Student: The target is a bacterial DUF1499 domain-containing protein: MFNFSGKRPENLGVTDGKLNACPGTPNCVCSQSDRPQEKIEALPAVSLDQLRQVIEGLERTTIIKQTDNYLYAEFKSKLMGFVDDVEFFHDGQAIQVRSASRLGKSDLGANRERVEMIRSAIQFM

The starting nanobody, numbered sequentially, is: QVQLVESGGGSVQAGGSLRLSCAASGYTSGILSIGWFRQAPGKEREGVAALYPRSGYTYYADSVKGRFTVSLDNAKNTVYLQMNSLKPEDTALYYCAAYARVLGALTDYAYRYYWGQGTQVTVSA

Co-folded model of the target and the binder:
């Protein structure tokens, strides 16, 4: 089994109502970004418990942290073990989301596809 | 464009079974999820079951869990809905739906639902 997991970031979370900005590399999407290449639509304002149920149904995911308004999960790739760090912040009107690869420069669209998969699953609830 | 054609609808007495098929054609490589919605007269369209081919995630509405099974035949690009133990309240127009990338956009991050025309299922007491 290949393992390119890297080290878990220490600075994740919500600061002043915002998730961290994307670093500019094409391996990060964020709903609070104004840059088109990073921008993704926020998720519908379902409860974080409902969101957790969706995430727990997905392969190769690990919930790292959940509070009343914040959820952080790791998503590991099938073959190489790359880890994407996915954060959700329920701001009262929507779930803001940031999905970023821990290593590398490009994700071949994986972070955007993953958020869109989650969005689609929420809409079936 | 993704095109979806449903078949297999019909009339059956309560307790019976039906199998719906949804043949996908066109830009099928862009499909993120594919599944079934239904709409009874005077009611809102509701999600029934969905399959996410890349992740293997499946979703079932609570009202159909244990009775309905969604499956995929990759060779035929066809999704099936096996409906067992049918009840009169399952009577509805059943739609195949795919959540898929938009073909030909300069930004390949747009996703939309594509819908079939529906197949009627009628369950008599």
């Amino acid at each position: 089994m290949f393992n390119f997991s890297g080290k878990r970031p220490e600075n994740l979370g919500v600061t002043d109502g915002k998730l961290n900005a994307c670093p500019g590399t094409p391996n990060c999407v964020c709903s609070q970004s104004d840059r088109p290449q990073e921008k993704i639509e926020a998720l519908p304002a379902v409860s974080l418990d409902q969101l957790r149920q969706v995430i727990e149904g997905l392969e190769r995911t690990t919930i790292i942290k959940q509070t009343d308004n914040y959820l952080y999960a790791e998503f590991k790739s099938k073959l190489m073990g790359f880890v994407d760090d996915v954060e959700f912040f329920h701001d009262g009107q929507a779930i803001q989301v940031r999905s970023a690869s821990r290593l590398g420069k490009s994700d071949l669209g994986a972070n955007r596809e993953r958020v869109e998969m989650i969005r689609s699953a929420i809409q079936f609830m | 464009q993704v095109q979806l054609v449903e078949s297999g609808g019909g009339s059956v007495q309560a307790g019976g079974s039906l199998r719906l098929s949804c043949a996908a054609s066109g830009y099928t490589s862009g499909i993120l999820s594919i599944g079934w919605f239904r709409q009874a007269p005077g009611k809102e369209r509701e999600g029934v079951a969905a399959l996410y081919p890349r992740s293997g995630y499946t979703y079932y509405a609570d009202s159909v869990k244990g009775r309905f099974t969604v499956s995929l035949d990759n060779a035929k690009n066809t999704v099936y809905l096996q409906m067992n133990s049918l009840k009169p309240e399952d009577t509805a127009l059943y739609y195949c739906a795919a959540y898929a990338r938009v073909l030909g956009a300069l930004t390949d991050y747009a996703y939309r639902y594509y819908w079939g025309q529906g197949t009627q299922v009628t369950v008599s007491a």

Tutor: All structures and outcomes here are predicted rather than measured, and real binding may differ.

Student: Does Y to D at position 113, in CDR3, weaken or strengthen the binder's grip?

Tutor: It weakens the predicted grip. The tyrosine only grazes the target's S120, Q123 and F124, and the mutant has no reliable pose. A short, charged side chain probably suits the surroundings of F124 poorly.

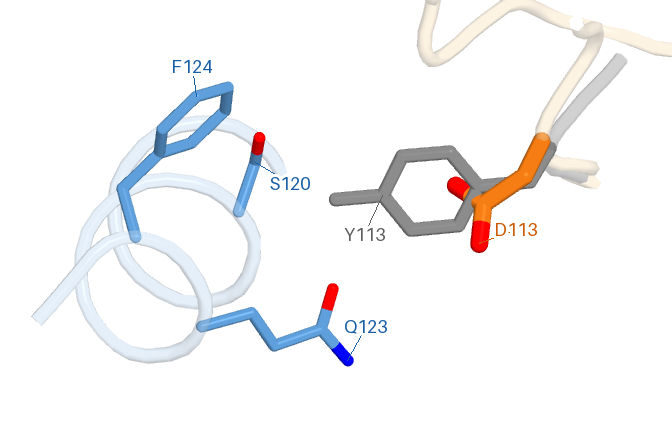
Y to D at position 113 beside target S120, Q123 and F124, with the old side chain gray, the new orange and target residues blue. Only one of the repeated predictions is pictured each time, with dashes for its possible hydrogen bonds; the description keeps to bonds found in a majority of the models.

Student: What does L to R at position 32, in CDR1, do to affinity?

Tutor: It sharply reduces predicted affinity. Leucine rests against the target's E113 and E116, whereas the mutant cannot be placed confidently. Arginine complements those charges but may be too long to fit.

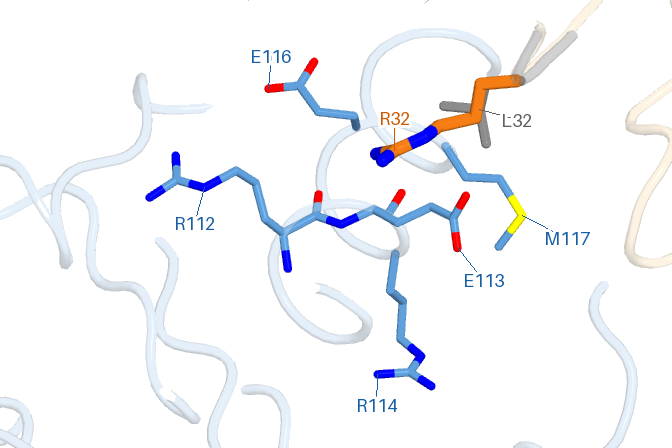
L to R at position 32, laid onto the earlier pose, near target E113, E116 and M117.

Student: Is binding lost with Y to F at position 52, in CDR2, plus A to D at position 110, in CDR3?

Tutor: No, predicted binding rises greatly, and this mutant becomes the current lead. F52 gives up tyrosine's hydrogen bonds to the target's S120 and A121, still packs against both and M117, and adds F124. Binder F37 and Y113 also gain contacts with target Q123. Position 110 makes no steady contact either way. A nonpolar ring plausibly suits this largely hydrophobic patch, but neither mutation is tested alone.

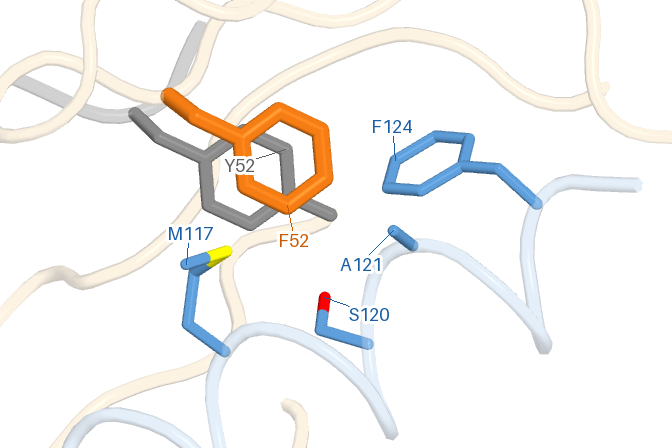
Y to F at position 52 among target M117, S120, A121 and F124.

Student: After Y to S at position 57, in CDR2, and Y to K at position 99, in CDR3, does it bind more or less avidly?

Tutor: Far less avidly, the model suggests. Position 57 leaves the target's G57, L58 and A121 for M117. Y99 hydrogen-bonds to target E116 and packs against S120; lysine forms a salt bridge with E116 but approaches the like-charged R119. The pose shifts, breaking binder S33's hydrogen bond to S120 and F37's contact with F124. Either mutation could be responsible.

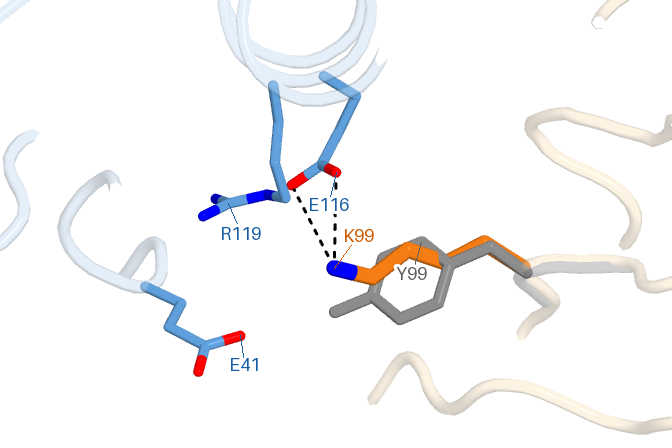
Y to K at position 99 near target E116 and R119, with the old binder laid onto the new pose.

Student: Does Y to S at position 111, in CDR3, loosen or tighten the grip?

Tutor: The predicted grip is much looser. The ring lies against the target's E116, and with serine no dependable pose emerges. Serine is probably too small to supply that packing.

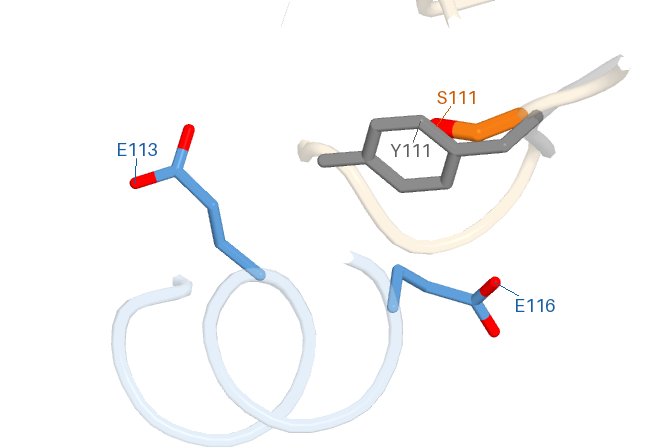
Y to S at position 111, laid onto the earlier pose, near target E113 and E116.

Student: How does T to I at position 28, in CDR1, affect affinity?

Tutor: It leaves predicted affinity about the same, so the current lead stays. Neither side chain steadily touches the target, so the added hydrophobicity apparently has nothing to meet.

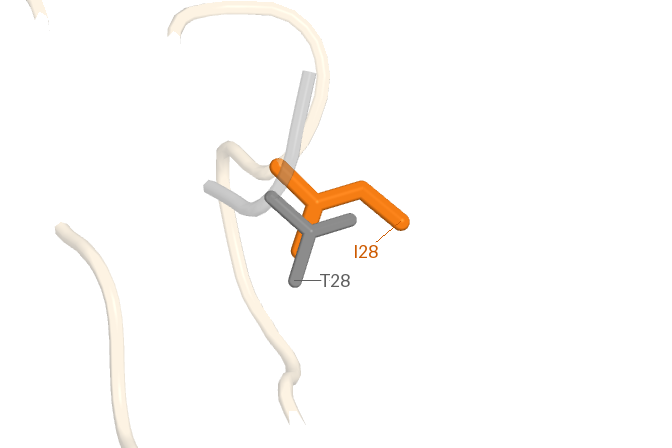
T to I at position 28, with no target residue close enough to draw.

Student: Is binding lost with S to A at position 55, in CDR2?

Tutor: No, it is predicted to improve, and this mutant becomes the current lead. Serine only brushes the target's L58, E59 and M117. Alanine packs against M117, and its backbone hydrogen-bonds to that of E59. A methyl group likely suits the methionine better than a hydroxyl does.

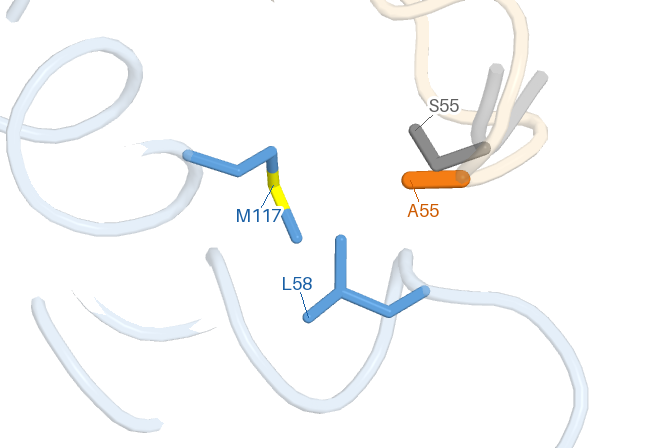
S to A at position 55 beside target L58 and M117.

Student: After Y to L at framework-adjacent position 59, in CDR2, is binding more or less avid?

Tutor: Less avid, by prediction. Tyrosine packs against the target's F124 and M125 and hydrogen-bonds to the F124 backbone. Leucine touches A121 and F124 but loses M125 and that bond, while binder F52 and A55 also lose contacts. Tyrosine's reach and hydroxyl may both matter.

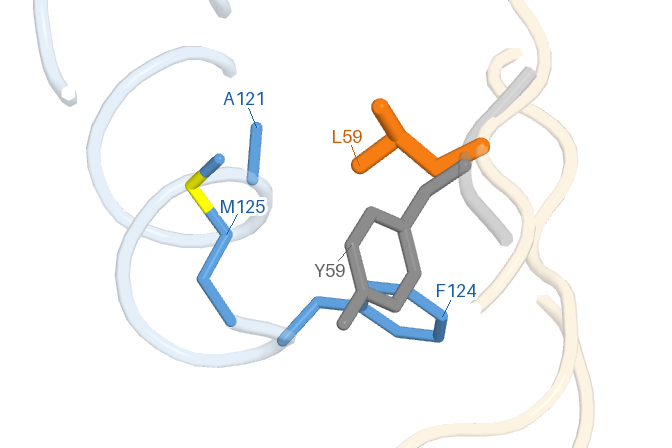
Y to L at position 59 near target A121, F124 and M125.

Student: Does Y to V at position 57 weaken or strengthen the grip?

Tutor: Neither; the modelled grip is essentially unchanged, and the current lead stays. Of the target's G57, L58 and A121, valine keeps only L58. Binder F52 and A55 lose contacts too, but Y59 gains target V54 and A121, which may compensate.

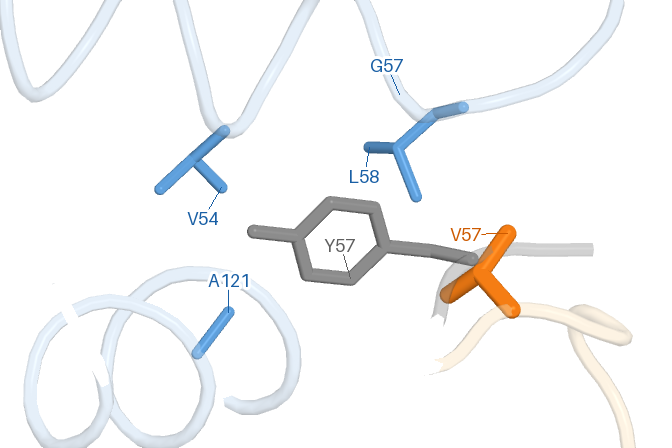
Y to V at position 57 near target V54, G57, L58 and A121.

Student: What do Y to M at position 57 and Y to R at position 109, in CDR3, do to affinity?

Tutor: They reduce predicted affinity. Methionine keeps the target's G57 and L58 but loses A121, and binder Y59 loses M125. Arginine packs against target R112 as tyrosine does, but brings two positive charges together. Repulsion is a plausible cause, though the mutations are not separated.

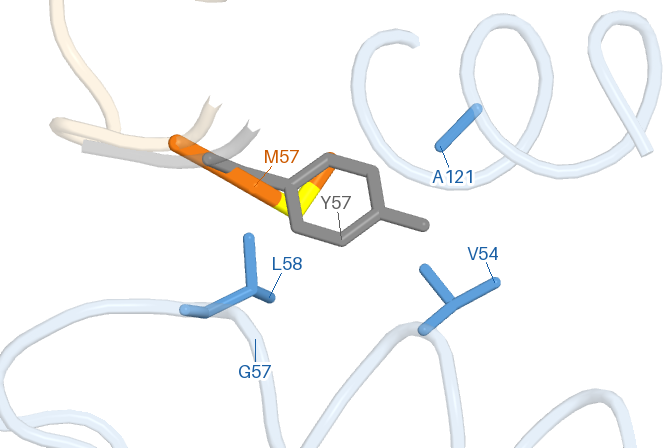
Y to M at position 57 near target V54, G57, L58 and A121.

Student: Is binding lost with G to Y at position 35, in CDR1?

Tutor: Yes, computed binding declines steeply. Glycine sits just within reach of the target's F124. The mutant adopts a different pose, with tyrosine merely skimming E116 and S120. The original arrangement probably has no room for a ring.

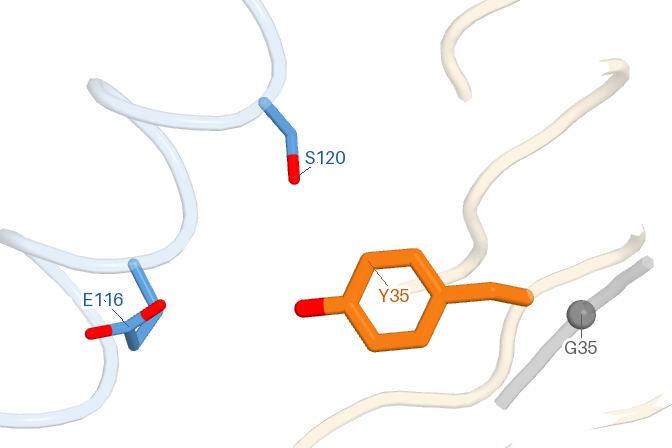
G to Y at position 35 near target E116 and S120, with the old binder laid onto the new pose.

Student: After G to P at position 56, in CDR2, does it bind more or less avidly?

Tutor: Apparently neither; predicted binding holds, and the current lead stays. Glycine has only glancing contact with the target's G57 and E59. Proline packs against E59, perhaps offsetting the loss of binder A55's backbone bond to it.

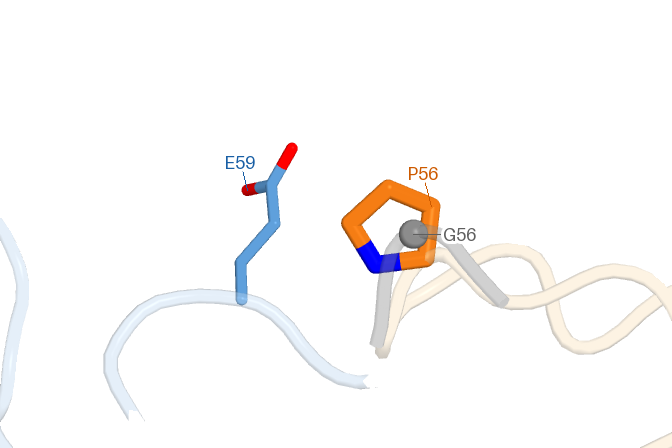
G to P at position 56 beside target E59.

Student: Do G to E at position 56 and Y to F at position 111 weaken or strengthen the grip?

Tutor: They weaken it, in the model. Glutamate puts a negative charge beside the target's E59, while phenylalanine preserves the packing against E116. Binder A55 loses its backbone bond, and L32 loses target M117. Repulsion may explain this, but the missing hydroxyl could contribute.

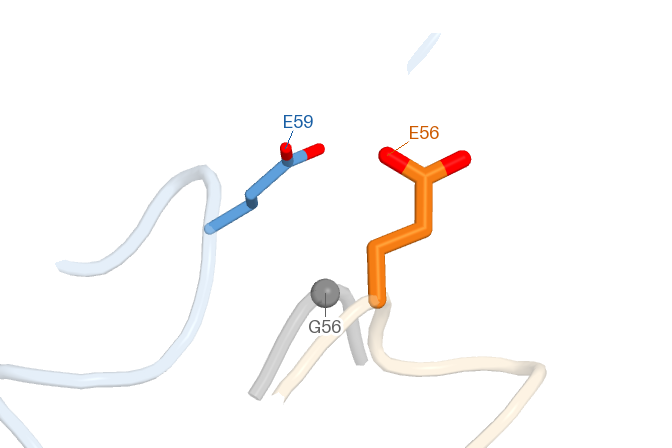
G to E at position 56 beside target E59.

Student: What does Y to W at position 113 do to affinity?

Tutor: It raises predicted affinity, making this mutant the current lead. In the preceding lead, tyrosine hydrogen-bonds to the target's S120. Tryptophan instead packs across S120, Q123 and F124. Its broader ring seems to outweigh losing both that bond and binder F52's contact with S120.

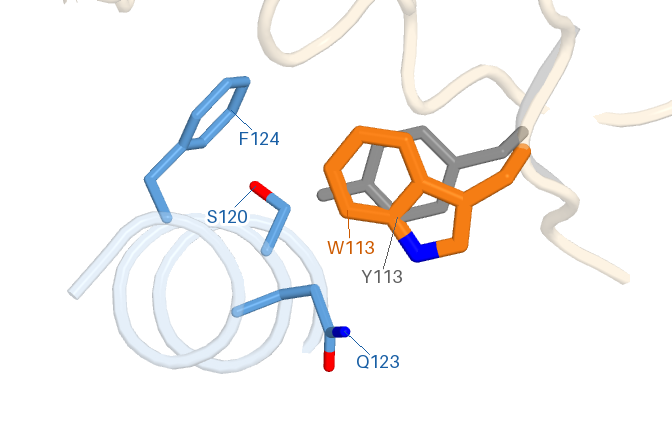
Y to W at position 113 against target S120, Q123 and F124.

Student: Is binding lost with L to Q at position 32 and Y to L at position 111?

Tutor: Yes, predicted binding declines. Leucine 32 packs against the target's E113, E116 and M117; glutamine keeps the last two and hydrogen-bonds to the E113 and M117 backbone. L111 still touches E116, but binder A55 loses its bond to E59. These contacts do not clearly explain the decline or single out either mutation.

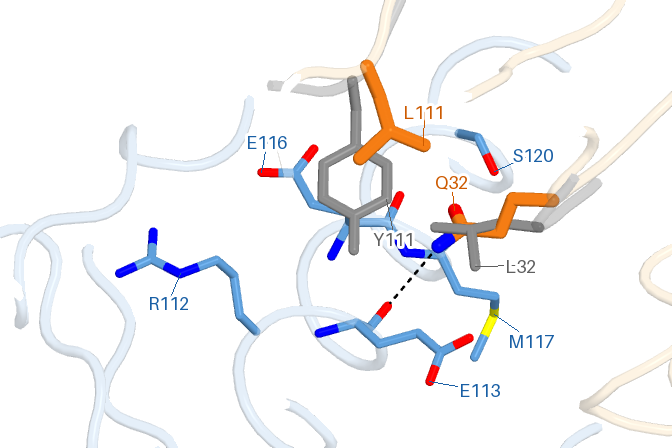
L to Q at position 32 and Y to L at position 111 near target E113, E116 and M117.

Student: Which design is best overall?

Tutor: The current lead, with F52, A55, D110 and W113. It has a confidently modelled interface and is predicted to bind far better than the start: QVQLVESGGGSVQAGGSLRLSCAASGYTSGILSIGWFRQAPGKEREGVAALFPRAGYTYYADSVKGRFTVSLDNAKNTVYLQMNSLKPEDTALYYCAAYARVLGALTDYDYRWYWGQGTQVTVSA

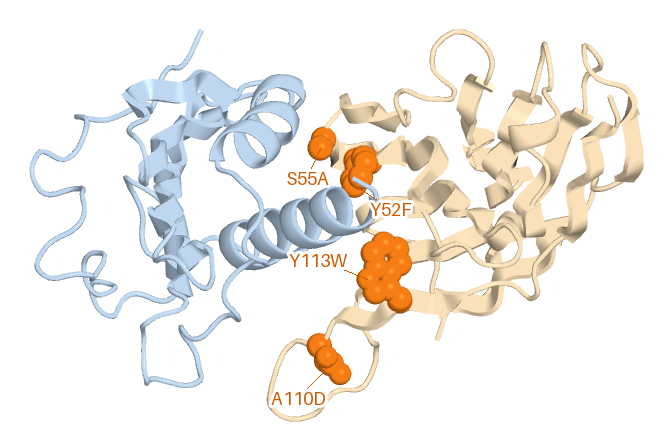
The final complex, with the target pale blue, the binder pale orange and side chains differing from the start as orange spheres.

Student: What does this target want from a binder?

Tutor: The predictions favor nonpolar cover for the target's helix from M117 to F124. Binder F52 and W113 supply broad rings and A55 a small methyl group, with framework F37 and A50 also meeting F124. F52's benefit is inferred, since it arrives with D110.

They also favor keeping binder L32, Y99 and Y111 around target E116, Y109 against R112, and Y59 against F124 and M125. Binder S33's hydrogen bond to S120 and R54's salt bridge with E113 persist, though neither residue is mutated. Binder position 28 tolerates isoleucine, 56 proline and 57 valine.

Avoid bulk at binder position 35, arginine at 32, leucine at 59, serine at 111 and aspartate at 113. Like charges beside the target's E59, R112 or R119 also look unfavorable, although each appears only alongside another mutation.